# A nanobody against a reverse transcriptase zinc-binding domain-containing protein

The target was a reverse transcriptase zinc-binding domain-containing protein from Trifolium subterraneum.

Target sequence: MLLGMQAILFCALCGDSVESVDHLFTSCDSIFRVWYKLARWLGFQFFSPNSITSLFEGFLGISMNRKFRLGWMLVWHAAVWAIWNSRNDIIFARGTVSIVDTLVEKVKLSSWKWFLAKNPGNPCSFYEWEVQPVLCWSR

Starting nanobody, numbered sequentially along the chain: QVQLQESGGGLVQPGGSLRLSCAASGTILSDFGVGWYRQAPGKERELVASIMMDDLTLYAESVEGRFTISRDNVKNTLYLQMNSLKPEDTAMYYCRDYLTDSWGQGTQVTVSS

Co-folded model of the target and the binder:
Amino acid sequence: MLLGMQAILFCALCGDSVESVDHLFTSCDSIFRVWYKLARWLGFQFFSPNSITSLFEGFLGISMNRKFRLGWMLVWHAAVWAIWNSRNDIIFARGTVSIVDTLVEKVKLSSWKWFLAKNPGNPCSFYEWEVQPVLCWSR
Amino acid sequence: QVQLQESGGGLVQPGGSLRLSCAASGTILSDFGVGWYRQAPGKERELVASIMMDDLTLYAESVEGRFTISRDNVKNTLYLQMNSLKPEDTAMYYCRDYLTDSWGQGTQVTVSS
Repeated sequence: MLLGMQAILFCALCGDSVESVDHLFTSCDSIFRVWYKLARWLGFQFFSPNSITSLFEGFLGISMNRKFRLGWMLVWHAAVWAIWNSRNDIIFARGTVSIVDTLVEKVKLSSWKWFLAKNPGNPCSFYEWEVQPVLCWSR
Repeated sequence: QVQLQESGGGLVQPGGSLRLSCAASGTILSDFGVGWYRQAPGKERELVASIMMDDLTLYAESVEGRFTISRDNVKNTLYLQMNSLKPEDTAMYYCRDYLTDSWGQGTQVTVSS
């Protein structure tokens, strides 16, 4: 489904730029910091692209291994949902701006839950997911 | 053996429409994510649109509002509806299954008066 970016609206998260998909998900200062922390958690160098499609391709291209590709993409998917929900919560007066660490924790939890759903029987605890998710992916 | 077969390309005038199809065998397109890419002469292959599990979609800014990605899980087929075509949309279009990292051989789209 297409995202509705039609209204003239400043970014709900930073207030400094006109809203766009690329700003909301890549160049917004708070969101850049979310991706940086996720990259550090997952053990790769983060390079901030100017577009969400370039960001997606970066995640898709990190690993040649099918299992690792699933893990990376679940994290990316969870991040997009957490950012979008945070934006919507502000726009629709359902909350205030989430801090970077809160968004990162939401991403870790959501991606872990989706991973377990895709890999029933995998003995991956949330602690393992937070500390060394690659162990869960390789299992 | 994963096989992806694109079809639906052709020559169209500016402002016209085309619908591309990608039929898959050896993989299930709804299991993870799948997308359309394009490559114009002398350029790098670029992502056009993706559809992920739970139907989250992405579009390149250059096609947003004009192109619509969809899939038919019964037919195991990915689609790209391309409206308001412009000469810069001229390219070879490929589908890609992300789970298996498999590509089709492509279908040519040419937008010219």

All structures and outcomes below are predictions from a structural model and have not been verified by experiment.

## The binder's loops around target Arg66 and Arg69

Introducing L99K into the starting design, the first template, was predicted to weaken binding. Binder Leu99, in CDR3, had rested against target Arg66 and made a backbone hydrogen bond to Arg69. The mutant could not be placed reliably, perhaps because lysine brought positive charge next to these arginines.

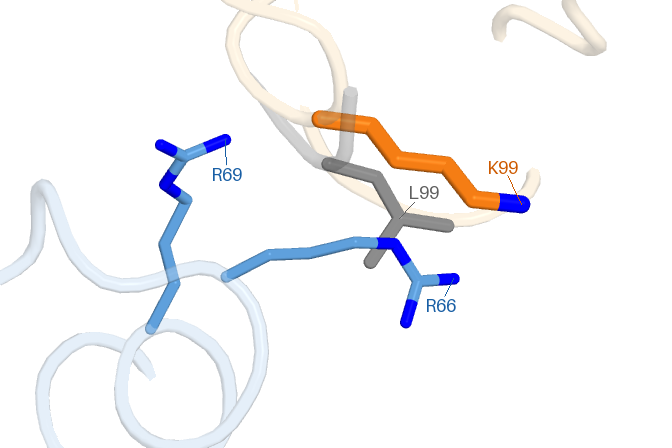
Close-up of L99K with target Arg66 and Arg69, showing the old side chain in gray, the new one in orange and target residues in blue. Dashes in these pictures mark polar contacts in a single prediction; the text counts only contacts that most of the models share.

The computed effect of L58Y+L99D, relative to the template, was to reduce binding. Binder Leu58, in CDR2, had lain against target Ile52, Phe56 and Trp76, and the mutant's position was again uncertain. Although aspartate could in principle complement the arginines, both replacements added polarity where leucines had packed.

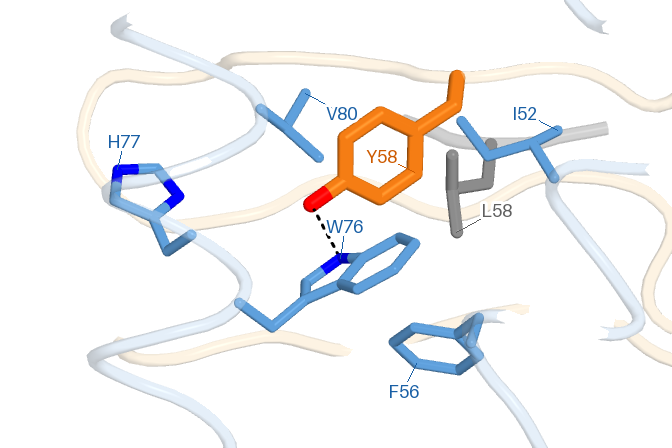
L58Y with target Ile52, Phe56, Trp76, His77 and Val80.

The D31L+D101E mutant was predicted to bind worse. In the template, the backbone of CDR1 Asp31 hydrogen-bonded to target Lys118, and CDR3 Asp101 lay against target Arg69. No dependable binding geometry emerged to show which replacement mattered.

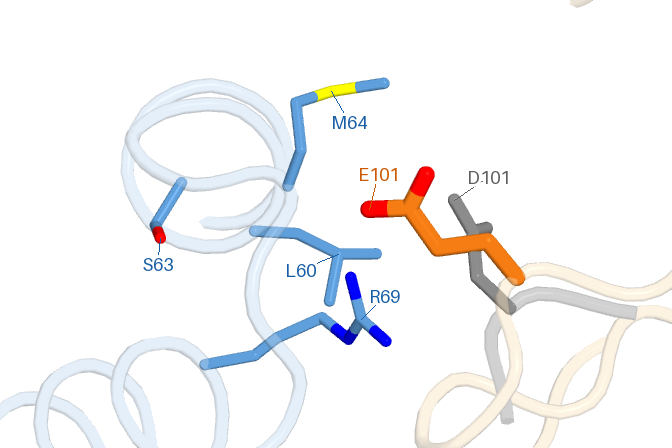
D101E, laid onto the earlier design's pose, with target Leu60, Ser63, Met64 and Arg69.

For F32L+D101Q, predicted affinity improved, and this mutant became the template. Leu32 in CDR1 kept the phenylalanine's contacts with target Leu70 and Met73, while the neutral Gln101 stayed against target Arg69. Binder Met52 also reached target Trp76. The smaller leucine may have eased the fit, though this pair did not separate the two effects.

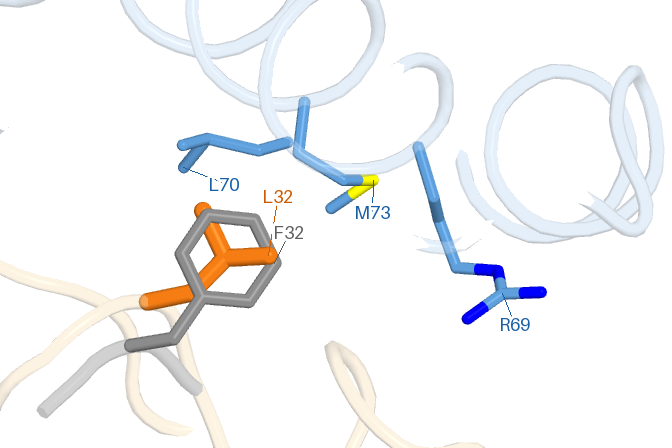
F32L with target Arg69, Leu70 and Met73.

## CDR2 near target Val80 and CDR3 near the arginines

According to the model, L56F+T100E probably raised affinity, and both replacements were carried forward. Binder Leu56 had touched target Leu3, His77 and Val80, of which the phenylalanine retained only Val80. Binder Thr100 had only grazed the arginines, whereas the longer, acidic Glu100 lay along target Arg66 and formed a salt bridge with it. This pairing was a plausible source of the gain, although the binder also added backbone hydrogen bonds from Leu32 to target His77 and from Tyr98 to target Arg69.

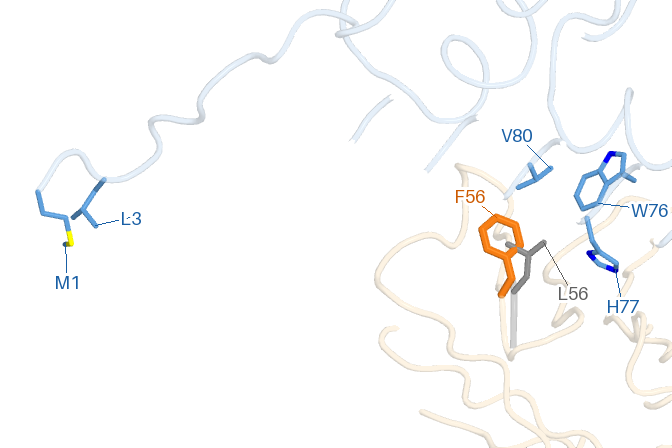
L56F with target Met1, Leu3, Trp76, His77 and Val80.

With L99I introduced, binding was expected to weaken. Isoleucine preserved the leucine's contacts with target Arg66, Arg69, Leu70 and Met73, including the backbone hydrogen bond. The contacts did not explain the loss, though branching nearer the backbone may have suited the loop less well.

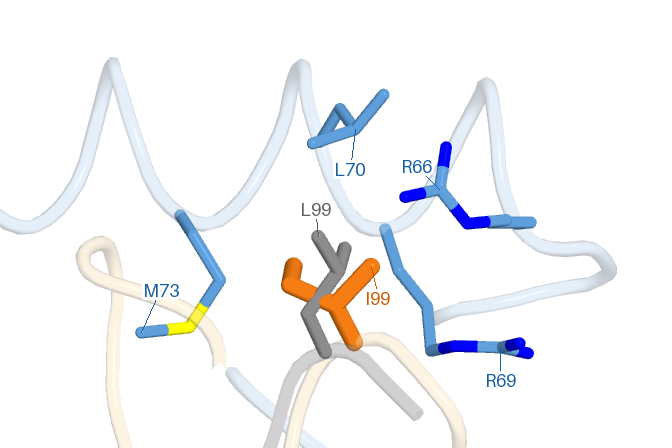
L99I with target Arg66, Arg69, Leu70 and Met73.

The modelled effect of F56V+R96Y was a large reduction in binding. Binder Phe56 had touched target Val80, and CDR3 Arg96 had formed a salt bridge with target Glu57. Neither new side chain made a lasting contact, so a hydrophobic contact and an ion pair disappeared together.

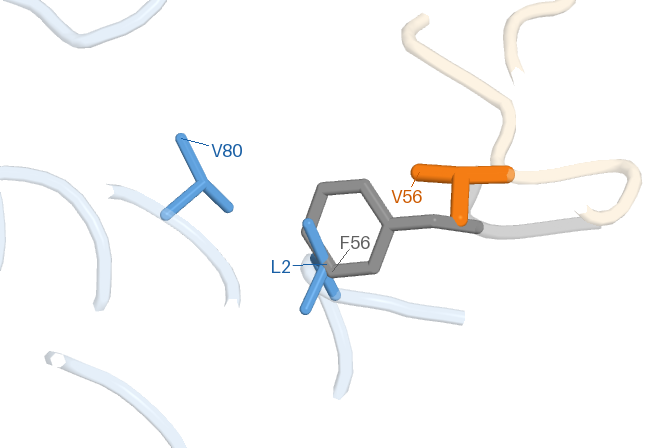
F56V with target Leu2 and Val80.

The L99P+Q101D mutant was predicted to bind less well than the template. Pro99 kept the backbone hydrogen bond to target Arg69 and still touched Leu70 and Met73, but no longer packed against either arginine. Asp101, like the glutamine, remained beside Arg69. Binder Arg96 lost its salt bridge, suggesting that the loop had shifted, possibly because of proline's rigidity.

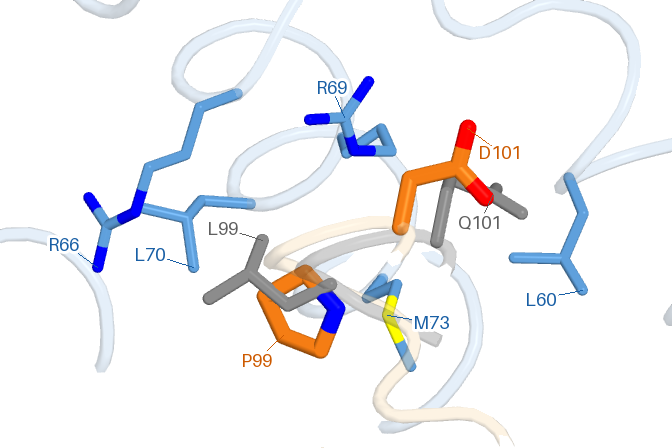
L99P+Q101D with target Leu60, Arg66, Arg69, Leu70 and Met73.

## The surface around target Phe56, Glu57 and Met73

Predicted affinity was compromised by R96L+Y98R. Leu96 made no persistent contact, and Arg98 took over the salt bridge with target Glu57. It kept the tyrosine's contacts with target Phe56 and Leu60, but lost Met73 and the backbone hydrogen bond to Arg69. A relocated ion pair apparently could not replace an aromatic ring on this hydrophobic patch.

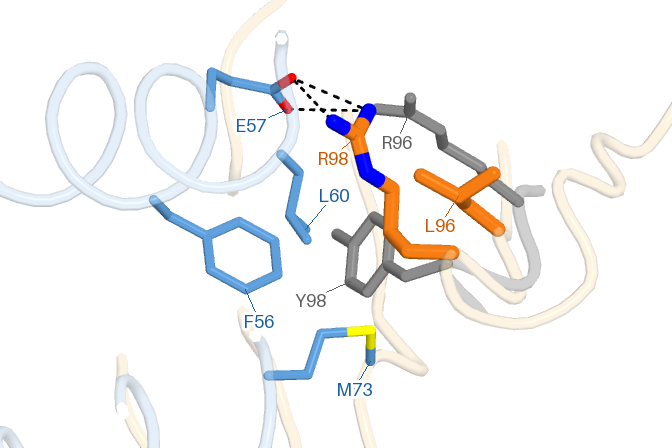
R96L+Y98R with target Phe56, Glu57, Leu60 and Met73.

In the model, F56G+L99Y probably lowered affinity sharply, leaving no trustworthy arrangement of the complex. Glycine removed the ring that had touched target Val80, while tyrosine put a bulkier group where leucine had fitted beside target Leu70 and Met73. Either change could have been responsible.

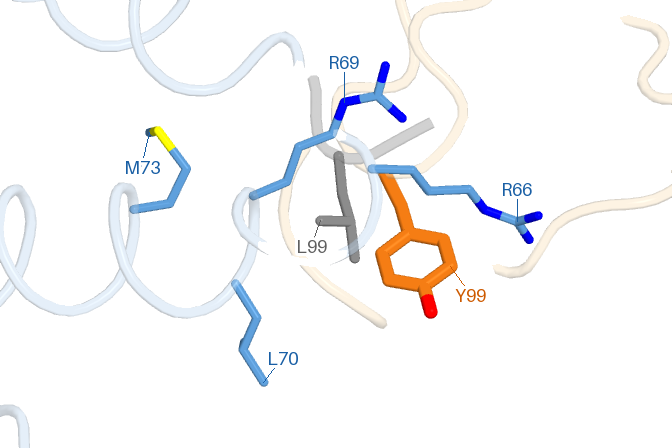
L99Y with target Arg66, Arg69, Leu70 and Met73.

When R96A was introduced, predicted binding stayed about the same, and the template was retained. Alanine gave up the salt bridge with target Glu57 without making a stable contact of its own. The bridge therefore seemed dispensable, and its loss alone was unlikely to explain the earlier declines.

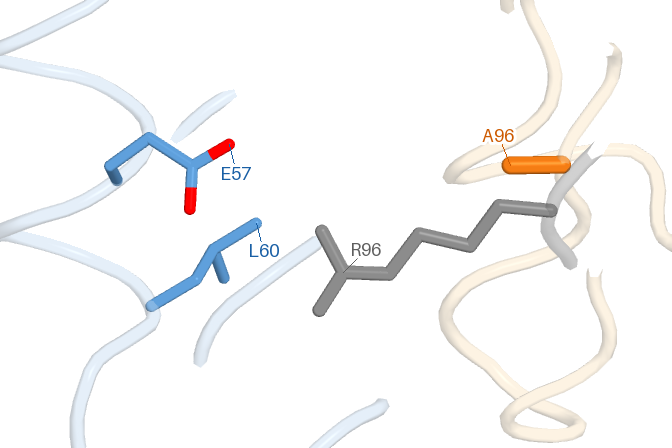
R96A with target Glu57 and Leu60.

E100T+Q101D, which restored two starting residues, reduced computed binding. Thr100 lost the glutamate's packing and salt bridge with target Arg66 and only brushed Arg69, which Asp101 still touched. Binder Leu99 also lost its packing against target Arg69 and Met73. The result was consistent with a useful role for Glu100, without isolating it.

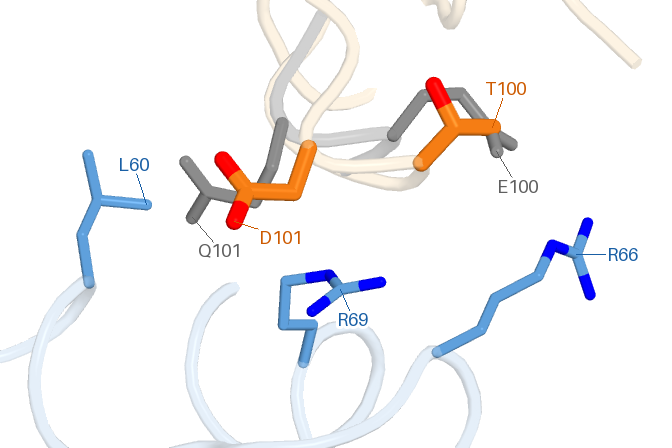
E100T+Q101D with target Leu60, Arg66 and Arg69.

The L32F mutant was predicted to bind far worse. Phenylalanine still touched target Leu70 and Met73, but lacked the leucine's contact with Lys118 and its backbone hydrogen bond to His77. Binder Leu99 again lost target Met73. This single reversion showed a preference for leucine in this template, probably because the ring crowded the site.

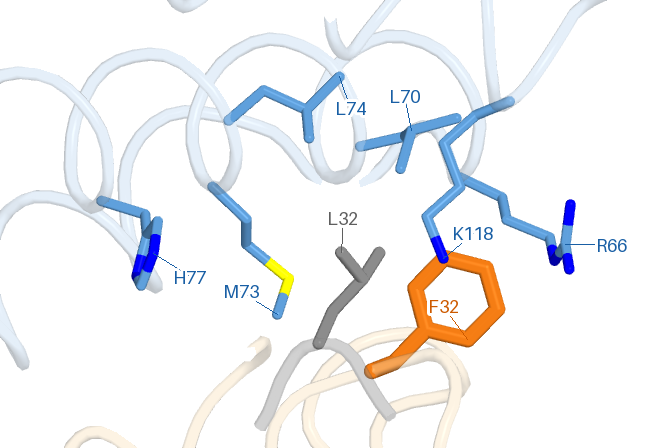
L32F with target Arg66, Leu70, Met73, Leu74, His77 and Lys118.

For Y98F, modelled affinity improved, making this mutant the new template. Phe98 stayed against target Phe56 and Leu60, although the tyrosine's Met73 contact and backbone hydrogen bond to Arg69 were lost. Meanwhile, binder Phe56 gained target His77 and Trp81, and framework Leu47 gained target Phe56. Removing the hydroxyl may have suited the nonpolar patch and let the binder settle differently.

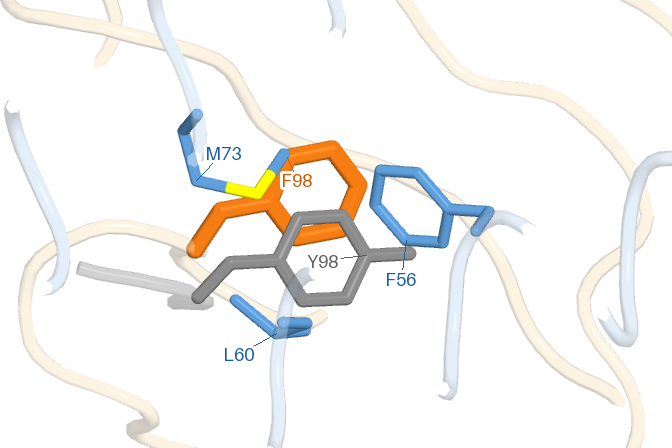
Y98F with target Phe56, Leu60 and Met73.

## CDR3 at target Leu60 and Arg66, and CDR2 near Ile52

The model indicated that R96G+E100Y probably lowered affinity greatly, and it could not position the mutant with confidence. The replacements removed the salt bridges to target Glu57 and Arg66, along with the arginine side chain that had touched Leu60. Since alanine had been tolerated at binder position 96, glycine's flexibility or the loss of Glu100 seemed likelier causes than the missing arginine.

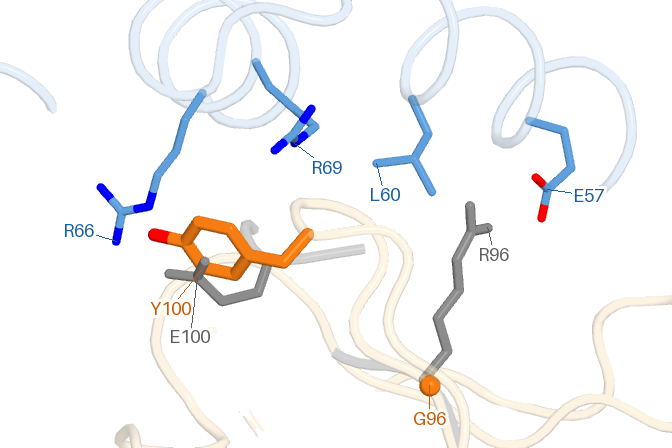
R96G+E100Y, laid onto the earlier design's pose, with target Glu57, Leu60, Arg66 and Arg69.

Introducing F98D+E100T was predicted to weaken binding severely, again without a well-defined complex. Aspartate put a charge where the ring had covered target Phe56 and Leu60, and threonine could not supply the salt bridge to Arg66. Both changes plausibly contributed.

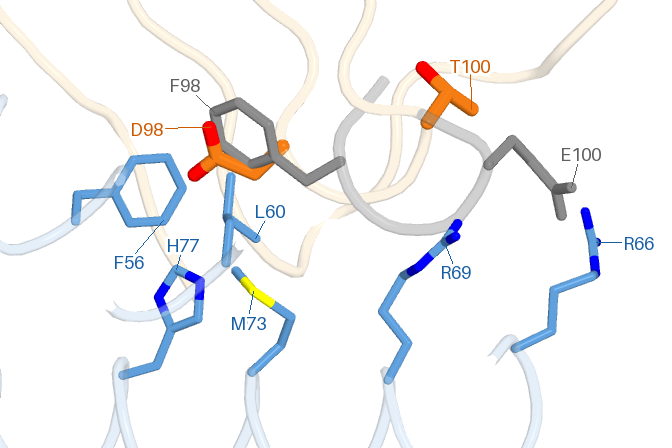
F98D+E100T with target Phe56, Leu60, Arg66, Arg69, Met73 and His77.

Y59H did essentially nothing to predicted binding and was not adopted. Both tyrosine and histidine made only glancing contact with target Val21, as expected of a CDR2 position at the edge of the interface.

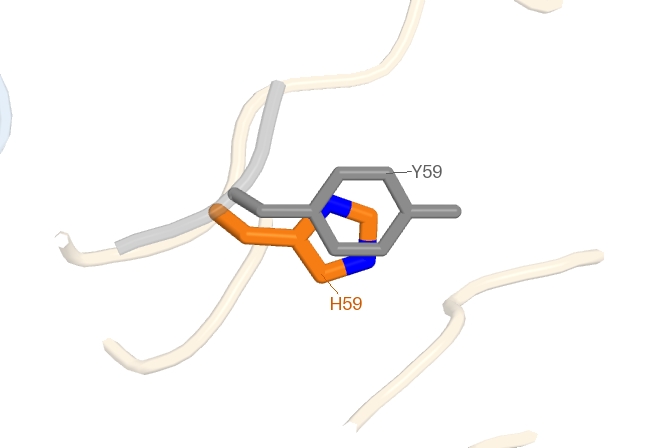
Y59H, with no target residue close enough to be drawn.

The L58Y+R96Y mutant was predicted to bind much worse. Tyr58 kept target Ile52 and gained a hydrogen bond to Thr53, but lost the leucine's contacts with Phe25 and Val80. Tyr96 replaced neither the Glu57 salt bridge nor the Leu60 contact. The new hydrogen bond apparently did not offset the lost packing, though neither tyrosine was tested alone.

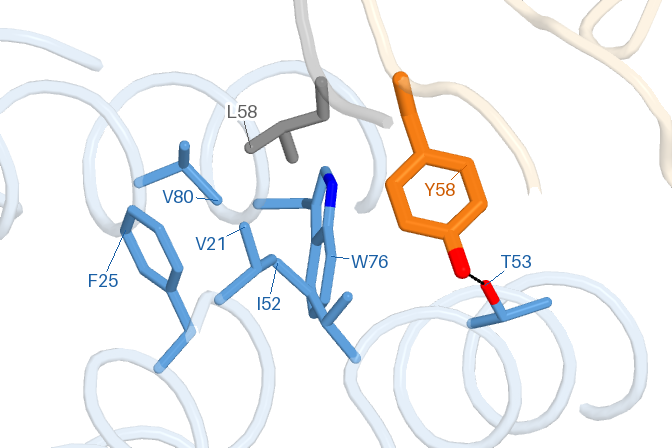
L58Y with target Val21, Phe25, Ile52, Thr53, Trp76 and Val80.

## The interface as a whole

The best design carried F32L+L56F+Y98F+T100E+D101Q. It was predicted to bind far better than the starting nanobody, with moderate confidence in the modelled interface.

Final sequence: QVQLQESGGGLVQPGGSLRLSCAASGTILSDLGVGWYRQAPGKERELVASIMMDDFTLYAESVEGRFTISRDNVKNTLYLQMNSLKPEDTAMYYCRDFLEQSWGQGTQVTVSS

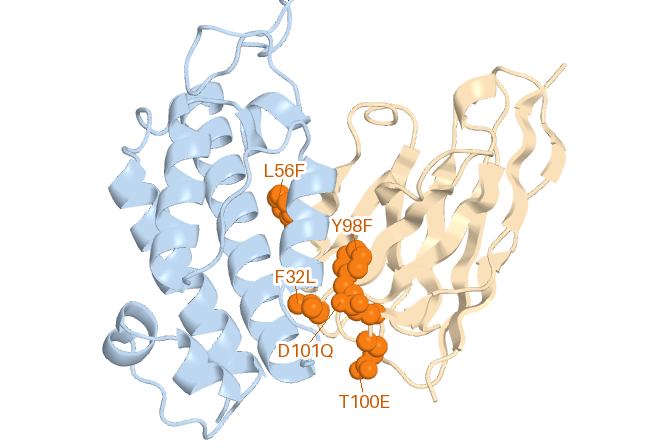
The final complex, with the target in pale blue, the binder in pale orange and side chains that differ from the start as orange spheres.

The predictions favored hydrophobic side chains of closely matched shape on the target's helices. Single replacements supported binder Leu32 near target Met73, Phe98 on target Phe56 and Leu60, and Leu99 between target Arg66 and Leu70. Paired replacements gave less direct support for binder Phe56 against target His77, Val80, Trp81 and Trp84, and for Leu58 against target Phe25, Ile52 and Val80. Such pairs also favored an acidic Glu100 at target Arg66 and a neutral Gln101, which lay against target Arg69 and hydrogen-bonded to the backbone of Leu60. By contrast, alanine was tolerated at binder position 96 and histidine at 59.

The predictions argued against phenylalanine at binder position 32 and against departing from leucine at 99, even for isoleucine. More tentatively, they disfavored charge at 98, small residues at 56, tyrosine at 58 or 96, and giving up the glutamate at 100.